The target is the putative DNA-binding transcriptional regulator YafY from Nocardioidaceae, possibly a single domain of it (residues unprefixed): MDVVVNEARLNRTVLLTARESDGSTETREVEPYSIRPGAAGKPDRLFAYCLQRASIRSWHLVNLISAEATGNPFEPRWAVEL

The starting antibody Fv (heavy chain H:, light chain L:, each numbered sequentially) is: VH: QVQLQESGPGLVKPSETLSLTCTVSGGSFNSLNVNYGWIRQPPGKGLEWIGSITPRGIAIYNPSLKSRVTISVDTSKNQFSLKMNSMTAADTAVYYCARLYFKLPPINSPKVVDYFKYWGQGTLVTVSS VL: QSALTQPPSVSGAPGQRVAISCTGSSARIGDDNSAHWYQQLPRTAPKLLIYGNSKRPSGVPDRFSGSQSGTSASLVITGLQPEDEADYFCQSYDDSLDLGVFGTGTKVTVL

Modelled complex:
């Protein structure tokens, strides 16, 4: 989480690795924007623009495995709220 | 108001390549929260998403069509285009261009929101010998 | 690529309530993805009717409402009017394909 917050504040992308529901892992390059509380009893979520999907996506924080700085700048689409 | 207009031939011979262009007017073509898509509808049937492209030129394709589809963008003309090779009678359809919007959801909304807000009027493409 | 499942048709008399279901796997309609709805009048382009499961764009009457539960979404039309006779399509995303998917479509007939 520190990497996500620090790089987002610098307008730099992050390689985000997360566990899927089937136990597999996926790595996505993302522009991080916001952490939102989950609905009643659900985990908090990271909302970020996913370059592979070319759109917004969210991740449950408990499913995040790792985050790596890429050094790649991004132009913010929304205010970074991290 | 954003408007989209398809242009291109209405008749294509079998095995040849379809080429369509969509011109976008009103609003900002390069907005960071939009993409551009191509959707088709065979007569009397449902909608099929062909693919989409970001204003910066990154395209995403329907895997069933990917081998014969290319989507491109020309930001200097506020246009994006569809090429589809090896056309057959099964490709006869109305072809729509559309502007896809996505946004950071409100604080208490846990779900991703991405939808086609503006559509062109559609152009019928008939594949016939 | 499989489409989201909708009933082929529904009907109602003017003033009645009709509901249209849109059903898919959890990868398409579930925790992460919203459903959207389009109205297509005869020989016209689709028009956005509902987005983000339940939100109406400006100009869409409040007799149209949407909701999502589990792997299904629903569009409800109350106070059915003759001009509501159209085809209705749901749309969502398939996370495994990073691609959107449309429903099979529902024809609404006003009796």

All structures and binding outcomes here come from computation, and none has been measured.

Q: H:Phe102 packs against Tyr49, Ser55 and Trp78, and L:Asp32 forms a salt bridge with Arg45. What follows from mutating H: phenylalanine 102 to tyrosine and L: aspartate 32 to leucine?

A: The variant greatly underperforms the starting design, our reference, in silico. No reliable pose emerges. Burying a hydroxyl and losing a charge pair are both plausible costs.

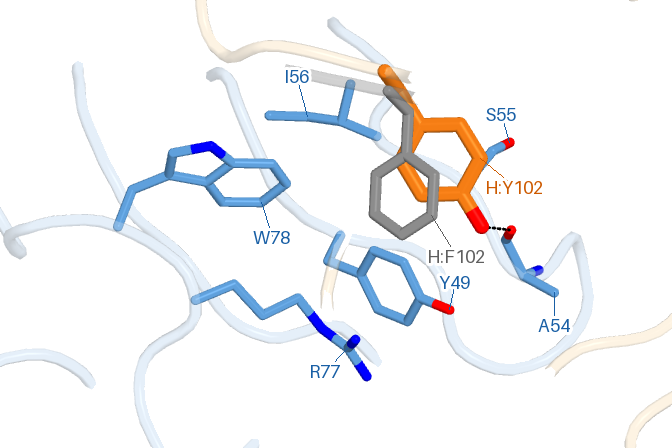
H: phenylalanine 102 to tyrosine near Tyr49, Ser55 and Trp78, with the old side chain gray, the new orange and target residues blue. These views use one predicted model apiece and draw its polar contacts as dashes; the text goes by what most predictions agree on, which may be fewer bonds.

Q: H:Leu32 rests on Glu75 and Arg77, the H:Pro106 backbone hydrogen-bonds to Arg36, and H:Val112 contacts Ile56 and Arg57. What about H: leucine 32 to lysine, H: proline 106 to alanine and H: valine 112 to tryptophan?

A: The modelled interface deteriorates sharply, leaving no dependable pose. Lysine may repel Arg77, alanine may loosen the loop, or tryptophan may be too bulky.

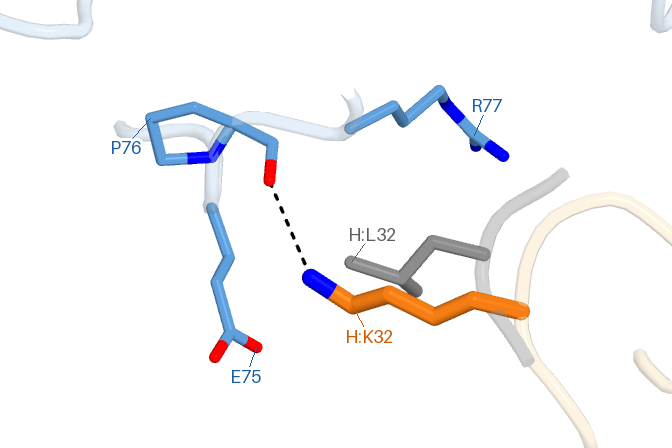
H: leucine 32 to lysine near Glu75 and Arg77.

Q: L:Tyr93 lies against Arg53. How does L: tyrosine 93 to glutamate fare with H: leucine 32 to tryptophan and H: phenylalanine 102 to tryptophan, whose old residues touch Arg77 and Trp78 respectively?

A: It underperforms badly in silico. The placement is uncertain, but the large indole rings may crowd neighboring sites.

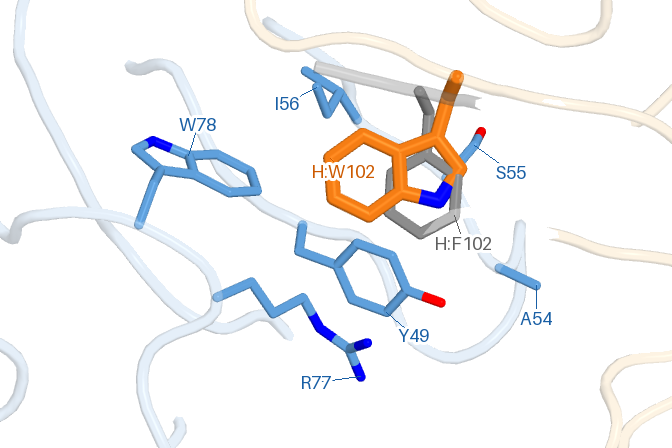
H: phenylalanine 102 to tryptophan near Tyr49 and Trp78.

Q: H:Arg56 pairs with Glu75 but sits near the like-charged Arg77, H:Ile107 contacts Arg36, and the L:Asp31 backbone bonds to Arg45. What comes of H: arginine 56 to lysine, H: isoleucine 107 to proline and L: aspartate 31 to glutamate?

A: The modelled interface improves, making this the reference. L:Glu31 keeps the backbone bond and adds a salt bridge to Lys42 and a hydrogen bond to His60, while H:Lys56 and H:Pro107 only graze the target. Glutamate's reach or reduced repulsion from Arg77 could explain the gain.

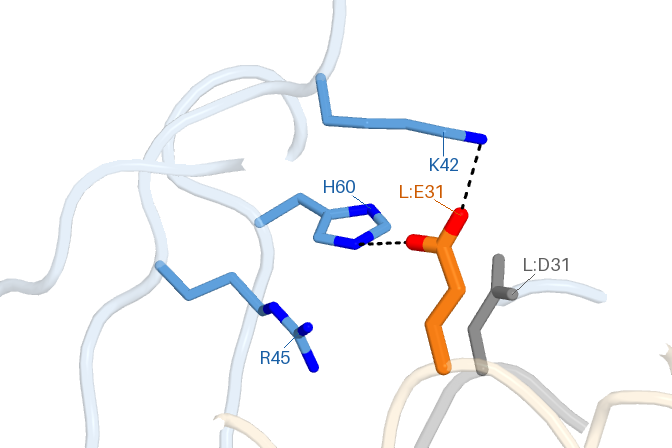
L: aspartate 31 to glutamate near Lys42, Arg45 and His60.

Q: H:Leu104 touches Arg36, Phe47, Ile56 and Trp78; H:Val112 touches Phe47, Ile56 and Arg57; L:Asp32 binds Arg45 and Ser58. What do H: leucine 104 to asparagine, H: valine 112 to isoleucine and L: aspartate 32 to glycine do?

A: In silico, the variant underperforms severely and yields no trustworthy pose. Asparagine probably suits the hydrophobic patch poorly, and glycine cannot form a salt bridge.

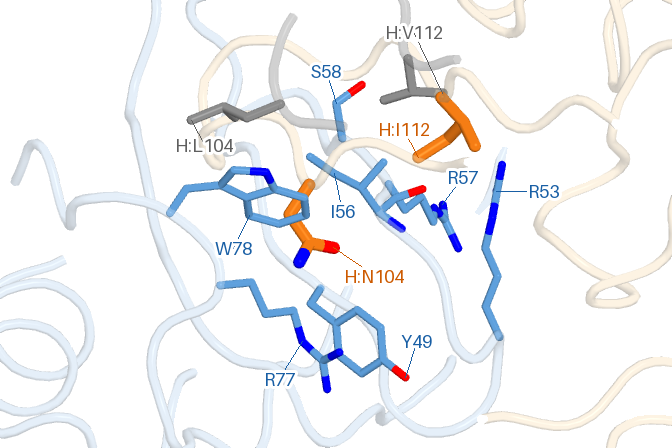
H: leucine 104 to asparagine and H: valine 112 to isoleucine, overlaid on the reference pose near Ile56, Arg57 and Trp78.

Q: H:Leu32 contacts Glu75 and Arg77, H:Lys103 brushes Ile56 and Trp78, and L:Tyr93 packs and hydrogen-bonds with Arg53. What about H: leucine 32 to tyrosine, H: lysine 103 to isoleucine and L: tyrosine 93 to glutamate?

A: The modelled interface deteriorates. H:Tyr32 trades Glu75 for Trp78, H:Ile103 stays marginal, and L:Glu93 hardly meets Arg53 despite its opposite charge. H:Val112 also leaves Phe47 and Ile56, so lost packing may be responsible.

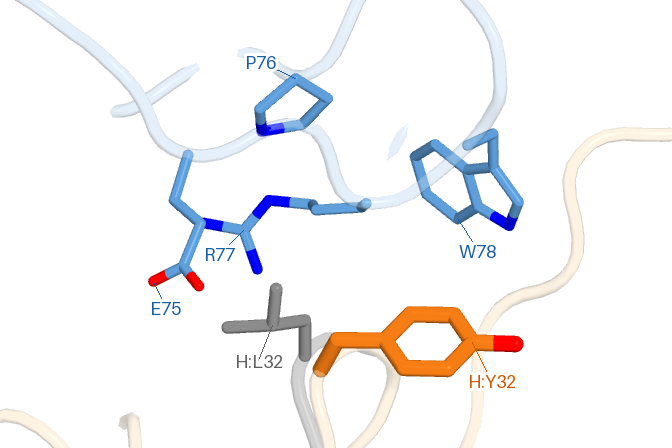
H: leucine 32 to tyrosine near Glu75, Arg77 and Trp78.

Q: H:Ile58 has no stable contact, while H:Val112 sits on Phe47, Ile56 and Arg57. How do H: isoleucine 58 to lysine and H: valine 112 to leucine compare?

A: This variant outperforms the reference in silico and replaces it. H:Lys58 reaches Gln52, and H:Leu112 keeps valine's partners. The added contact or a snugger leucine may outweigh the light-chain hydrogen bonds lost to Arg45 and Arg53.

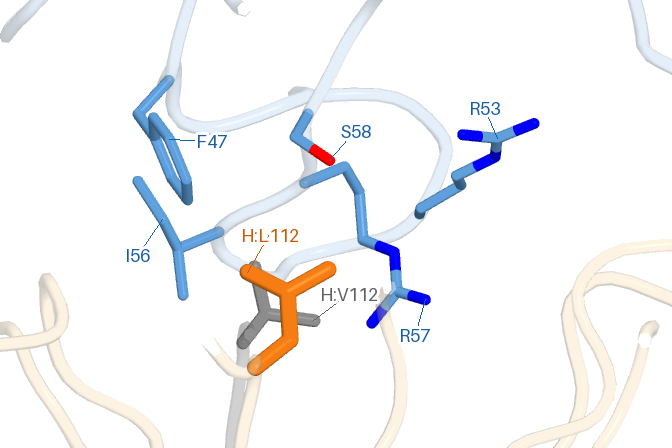
H: valine 112 to leucine near Phe47, Ile56 and Arg57.

Q: H:Ile60 contacts Arg53 and Ala54, H:Leu32 lies on Glu75 and Arg77, and H:Leu112 covers Phe47, Ile56 and Arg57. What follows from H: leucine 32 to glycine, H: isoleucine 60 to leucine and H: leucine 112 to aspartate?

A: The modelled interface deteriorates greatly. H:Gly32 retains only a backbone bond to Arg77, H:Leu60 loses Ala54, and H:Asp112 disengages. A carboxylate likely cannot replace hydrophobic packing, even beside Arg57.

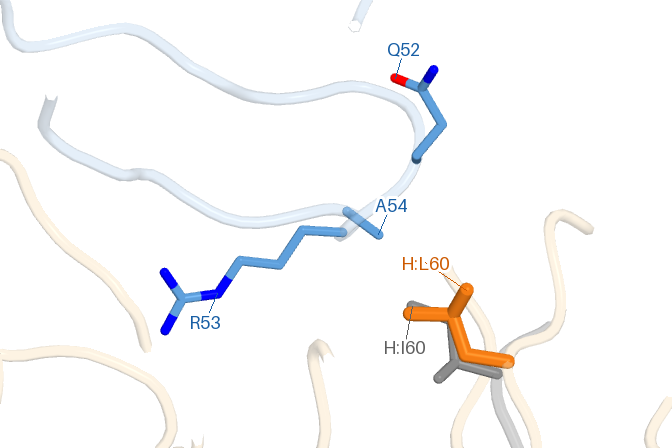
H: isoleucine 60 to leucine near Arg53 and Ala54.

Q: H:Pro107 skims Arg36, and H:Leu112 rests on Phe47, Ile56 and Arg57. What if they swap, H: proline 107 to leucine and H: leucine 112 to proline?

A: The swap underperforms in silico. H:Leu107 packs against Arg36 and H:Pro112 keeps leucine's partners, so the contacts offer little explanation, although L:Asp32 loses Ser58. Moving a proline may strain the loop.

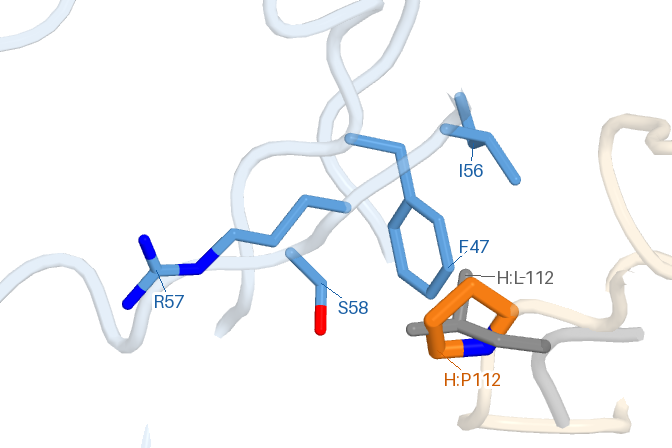
H: leucine 112 to proline near Phe47, Ile56 and Arg57.

Q: H:Leu32 and H:Asn35 hydrogen-bond to Arg77 and the Ala54 backbone respectively, and L:Asp98 bridges Arg28 and Arg53. What do H: leucine 32 to proline, H: asparagine 35 to methionine and L: aspartate 98 to alanine bring?

A: They bring a steep deterioration of the modelled interface, with no settled pose. Each mutation could disrupt a polar anchor.

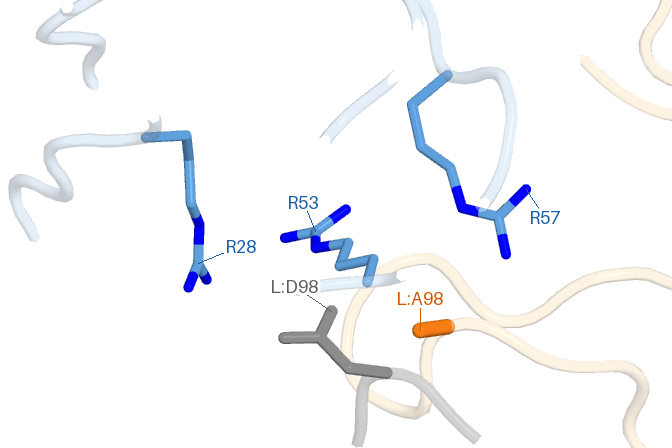
L: aspartate 98 to alanine near Arg28 and Arg53.

Q: H:Ile60 meets Arg53 and Ala54, H:Pro105 meets Arg36 and Phe47, and H:Leu112 meets Phe47, Ile56 and Arg57. What about H: isoleucine 60 to phenylalanine, H: proline 105 to threonine and H: leucine 112 to valine?

A: The variant underperforms by far in silico and cannot be placed reliably. Valine was tolerated at H:112 earlier, so crowding at H:60 or a loosened loop at H:105 seems likelier.

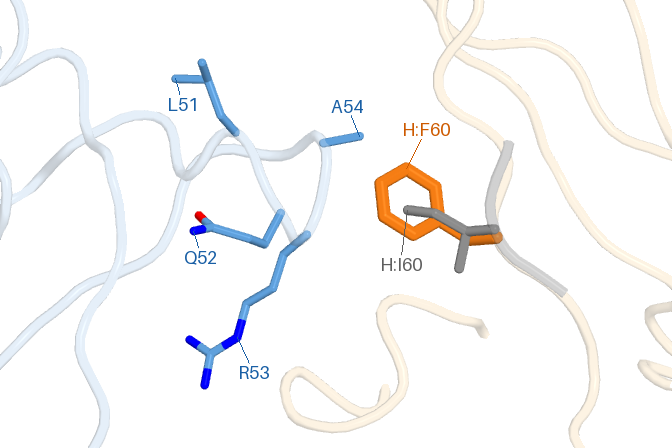
H: isoleucine 60 to phenylalanine, overlaid on the reference pose near Gln52, Arg53 and Ala54.

Q: H:Asn33 grazes Trp78, and H:Phe102 nestles among Tyr49, Ser55, Ile56 and Trp78. How do H: asparagine 33 to threonine and H: phenylalanine 102 to tryptophan fare?

A: The modelled interface deteriorates markedly. H:Thr33 packs against Trp78, and H:Trp102 exchanges Ser55 for Arg77. Elsewhere, H:Asp114 loses Ser55 and L:Asp98 loses Arg28, suggesting that the larger ring displaces the antibody.

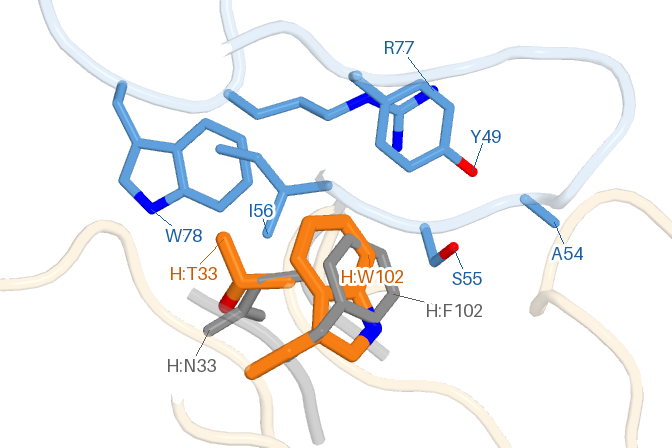
H: phenylalanine 102 to tryptophan and H: asparagine 33 to threonine near Tyr49, Arg77 and Trp78.

Q: H:Ile60 contacts Arg53 and Ala54, H:Lys103 brushes Ile56 and Trp78, and the H:Pro110 backbone bonds to Arg45. What comes of H: isoleucine 60 to valine, H: lysine 103 to glutamate and H: proline 110 to leucine?

A: Outperforming in silico, this variant becomes the reference. H:Leu110 gives up the Arg45 bond but packs against Arg36, Gly38 and Phe47, and H:Ser109 gains a backbone bond to Arg36. H:Val60 and H:Glu103 touch only lightly. The new packing may help, as may added negative charge near an arginine-rich surface.

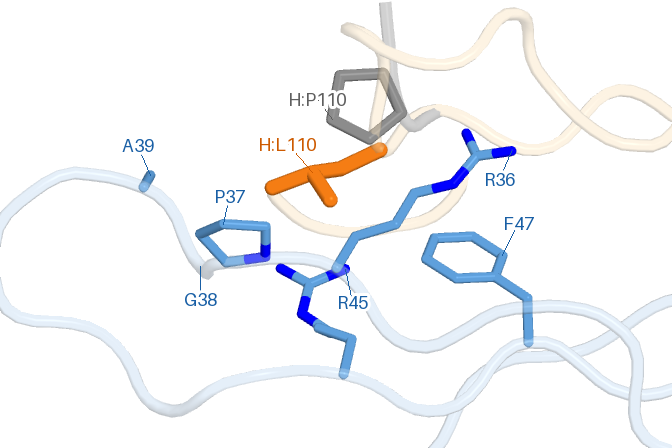
H: proline 110 to leucine near Arg36, Gly38 and Phe47.

Q: H:Phe102 sits by Tyr49 and Trp78, H:Leu110 by Arg36 and Phe47, and L:Asp98 pairs with Arg28 and Arg53. What follows from H: phenylalanine 102 to alanine, H: leucine 110 to phenylalanine and L: aspartate 98 to phenylalanine?

A: A large deterioration of the modelled interface follows. H:Phe110 spreads onto Pro37, Ala39 and Arg45, but H:Ala102 scarcely reaches the target, L:Phe98 packs without salt bridges, and H:Leu104 and H:Leu112 leave Phe47. Wider contact at the edge apparently cannot offset these losses.

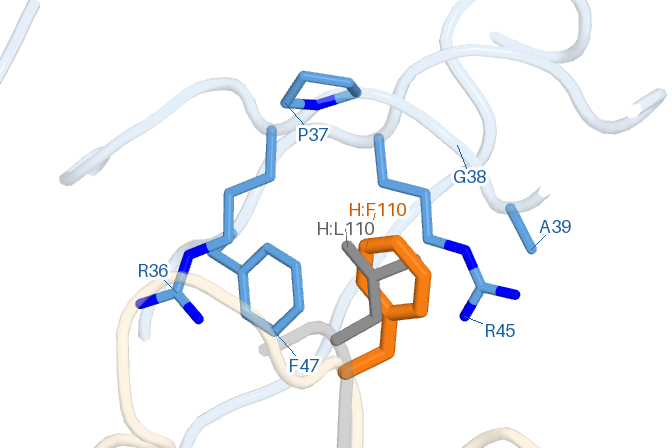
H: leucine 110 to phenylalanine near Arg36, Pro37 and Phe47.

Q: H:Leu32 contacts Glu75 and Arg77, H:Pro107 skims Arg36 and Glu81, and H:Leu110 covers Arg36, Gly38 and Phe47. What about H: leucine 32 to phenylalanine, H: proline 107 to arginine and H: leucine 110 to alanine?

A: The variant underperforms in silico. H:Phe32 trades Glu75 for Trp78, H:Arg107 pairs with Glu81 but approaches Arg36, and H:Ala110 has only a backbone bond to Arg45. Repulsion and lost packing probably outweigh the new salt bridge.

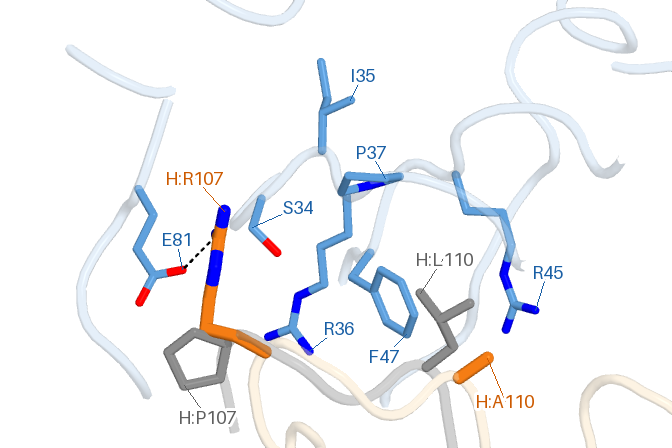
H: leucine 110 to alanine and H: proline 107 to arginine near Arg36, Phe47 and Glu81.

The best design carries H:Lys56, H:Lys58, H:Val60, H:Glu103, H:Pro107, H:Leu110, H:Leu112 and L:Glu31. It has a confident predicted interface and far outperforms the start in silico: VH: QVQLQESGPGLVKPSETLSLTCTVSGGSFNSLNVNYGWIRQPPGKGLEWIGSITPKGKAVYNPSLKSRVTISVDTSKNQFSLKMNSMTAADTAVYYCARLYFELPPPNSLKLVDYFKYWGQGTLVTVSS VL: QSALTQPPSVSGAPGQRVAISCTGSSARIGEDNSAHWYQQLPRTAPKLLIYGNSKRPSGVPDRFSGSQSGTSASLVITGLQPEDEADYFCQSYDDSLDLGVFGTGTKVTVL

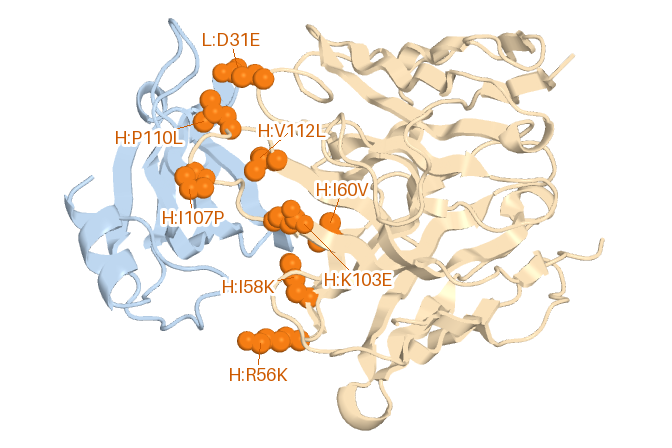
The final complex, with the target pale blue, the binder pale orange and the mutated side chains as orange spheres.

Since mutations always came in groups, preferences at single positions are inferences. The predictions favor a hydrophobic CDR-H3 over Phe47, Tyr49, Ile56 and Trp78, with phenylalanine at H:102 and leucines at H:104, H:110 and H:112. H:Pro105, H:Pro106 and H:Ser109 offer backbone hydrogen bonds to Arg36, while H:Leu32 holds Glu75 and Arg77 and H:Asn35 bonds to Ala54.

Around this core, the predictions favor acids facing the target's arginines: L:Glu31 and L:Asp32 at Arg45, L:Asp98 at Arg28 and Arg53, and H:Asp114 at Arg57, where L:Tyr93 also packs. They disfavor resizing H:Phe102, replacing H:Leu32 or L:Tyr93, adding bulk at H:60, putting polar side chains at H:104 or H:112, and removing the light-chain salt bridges.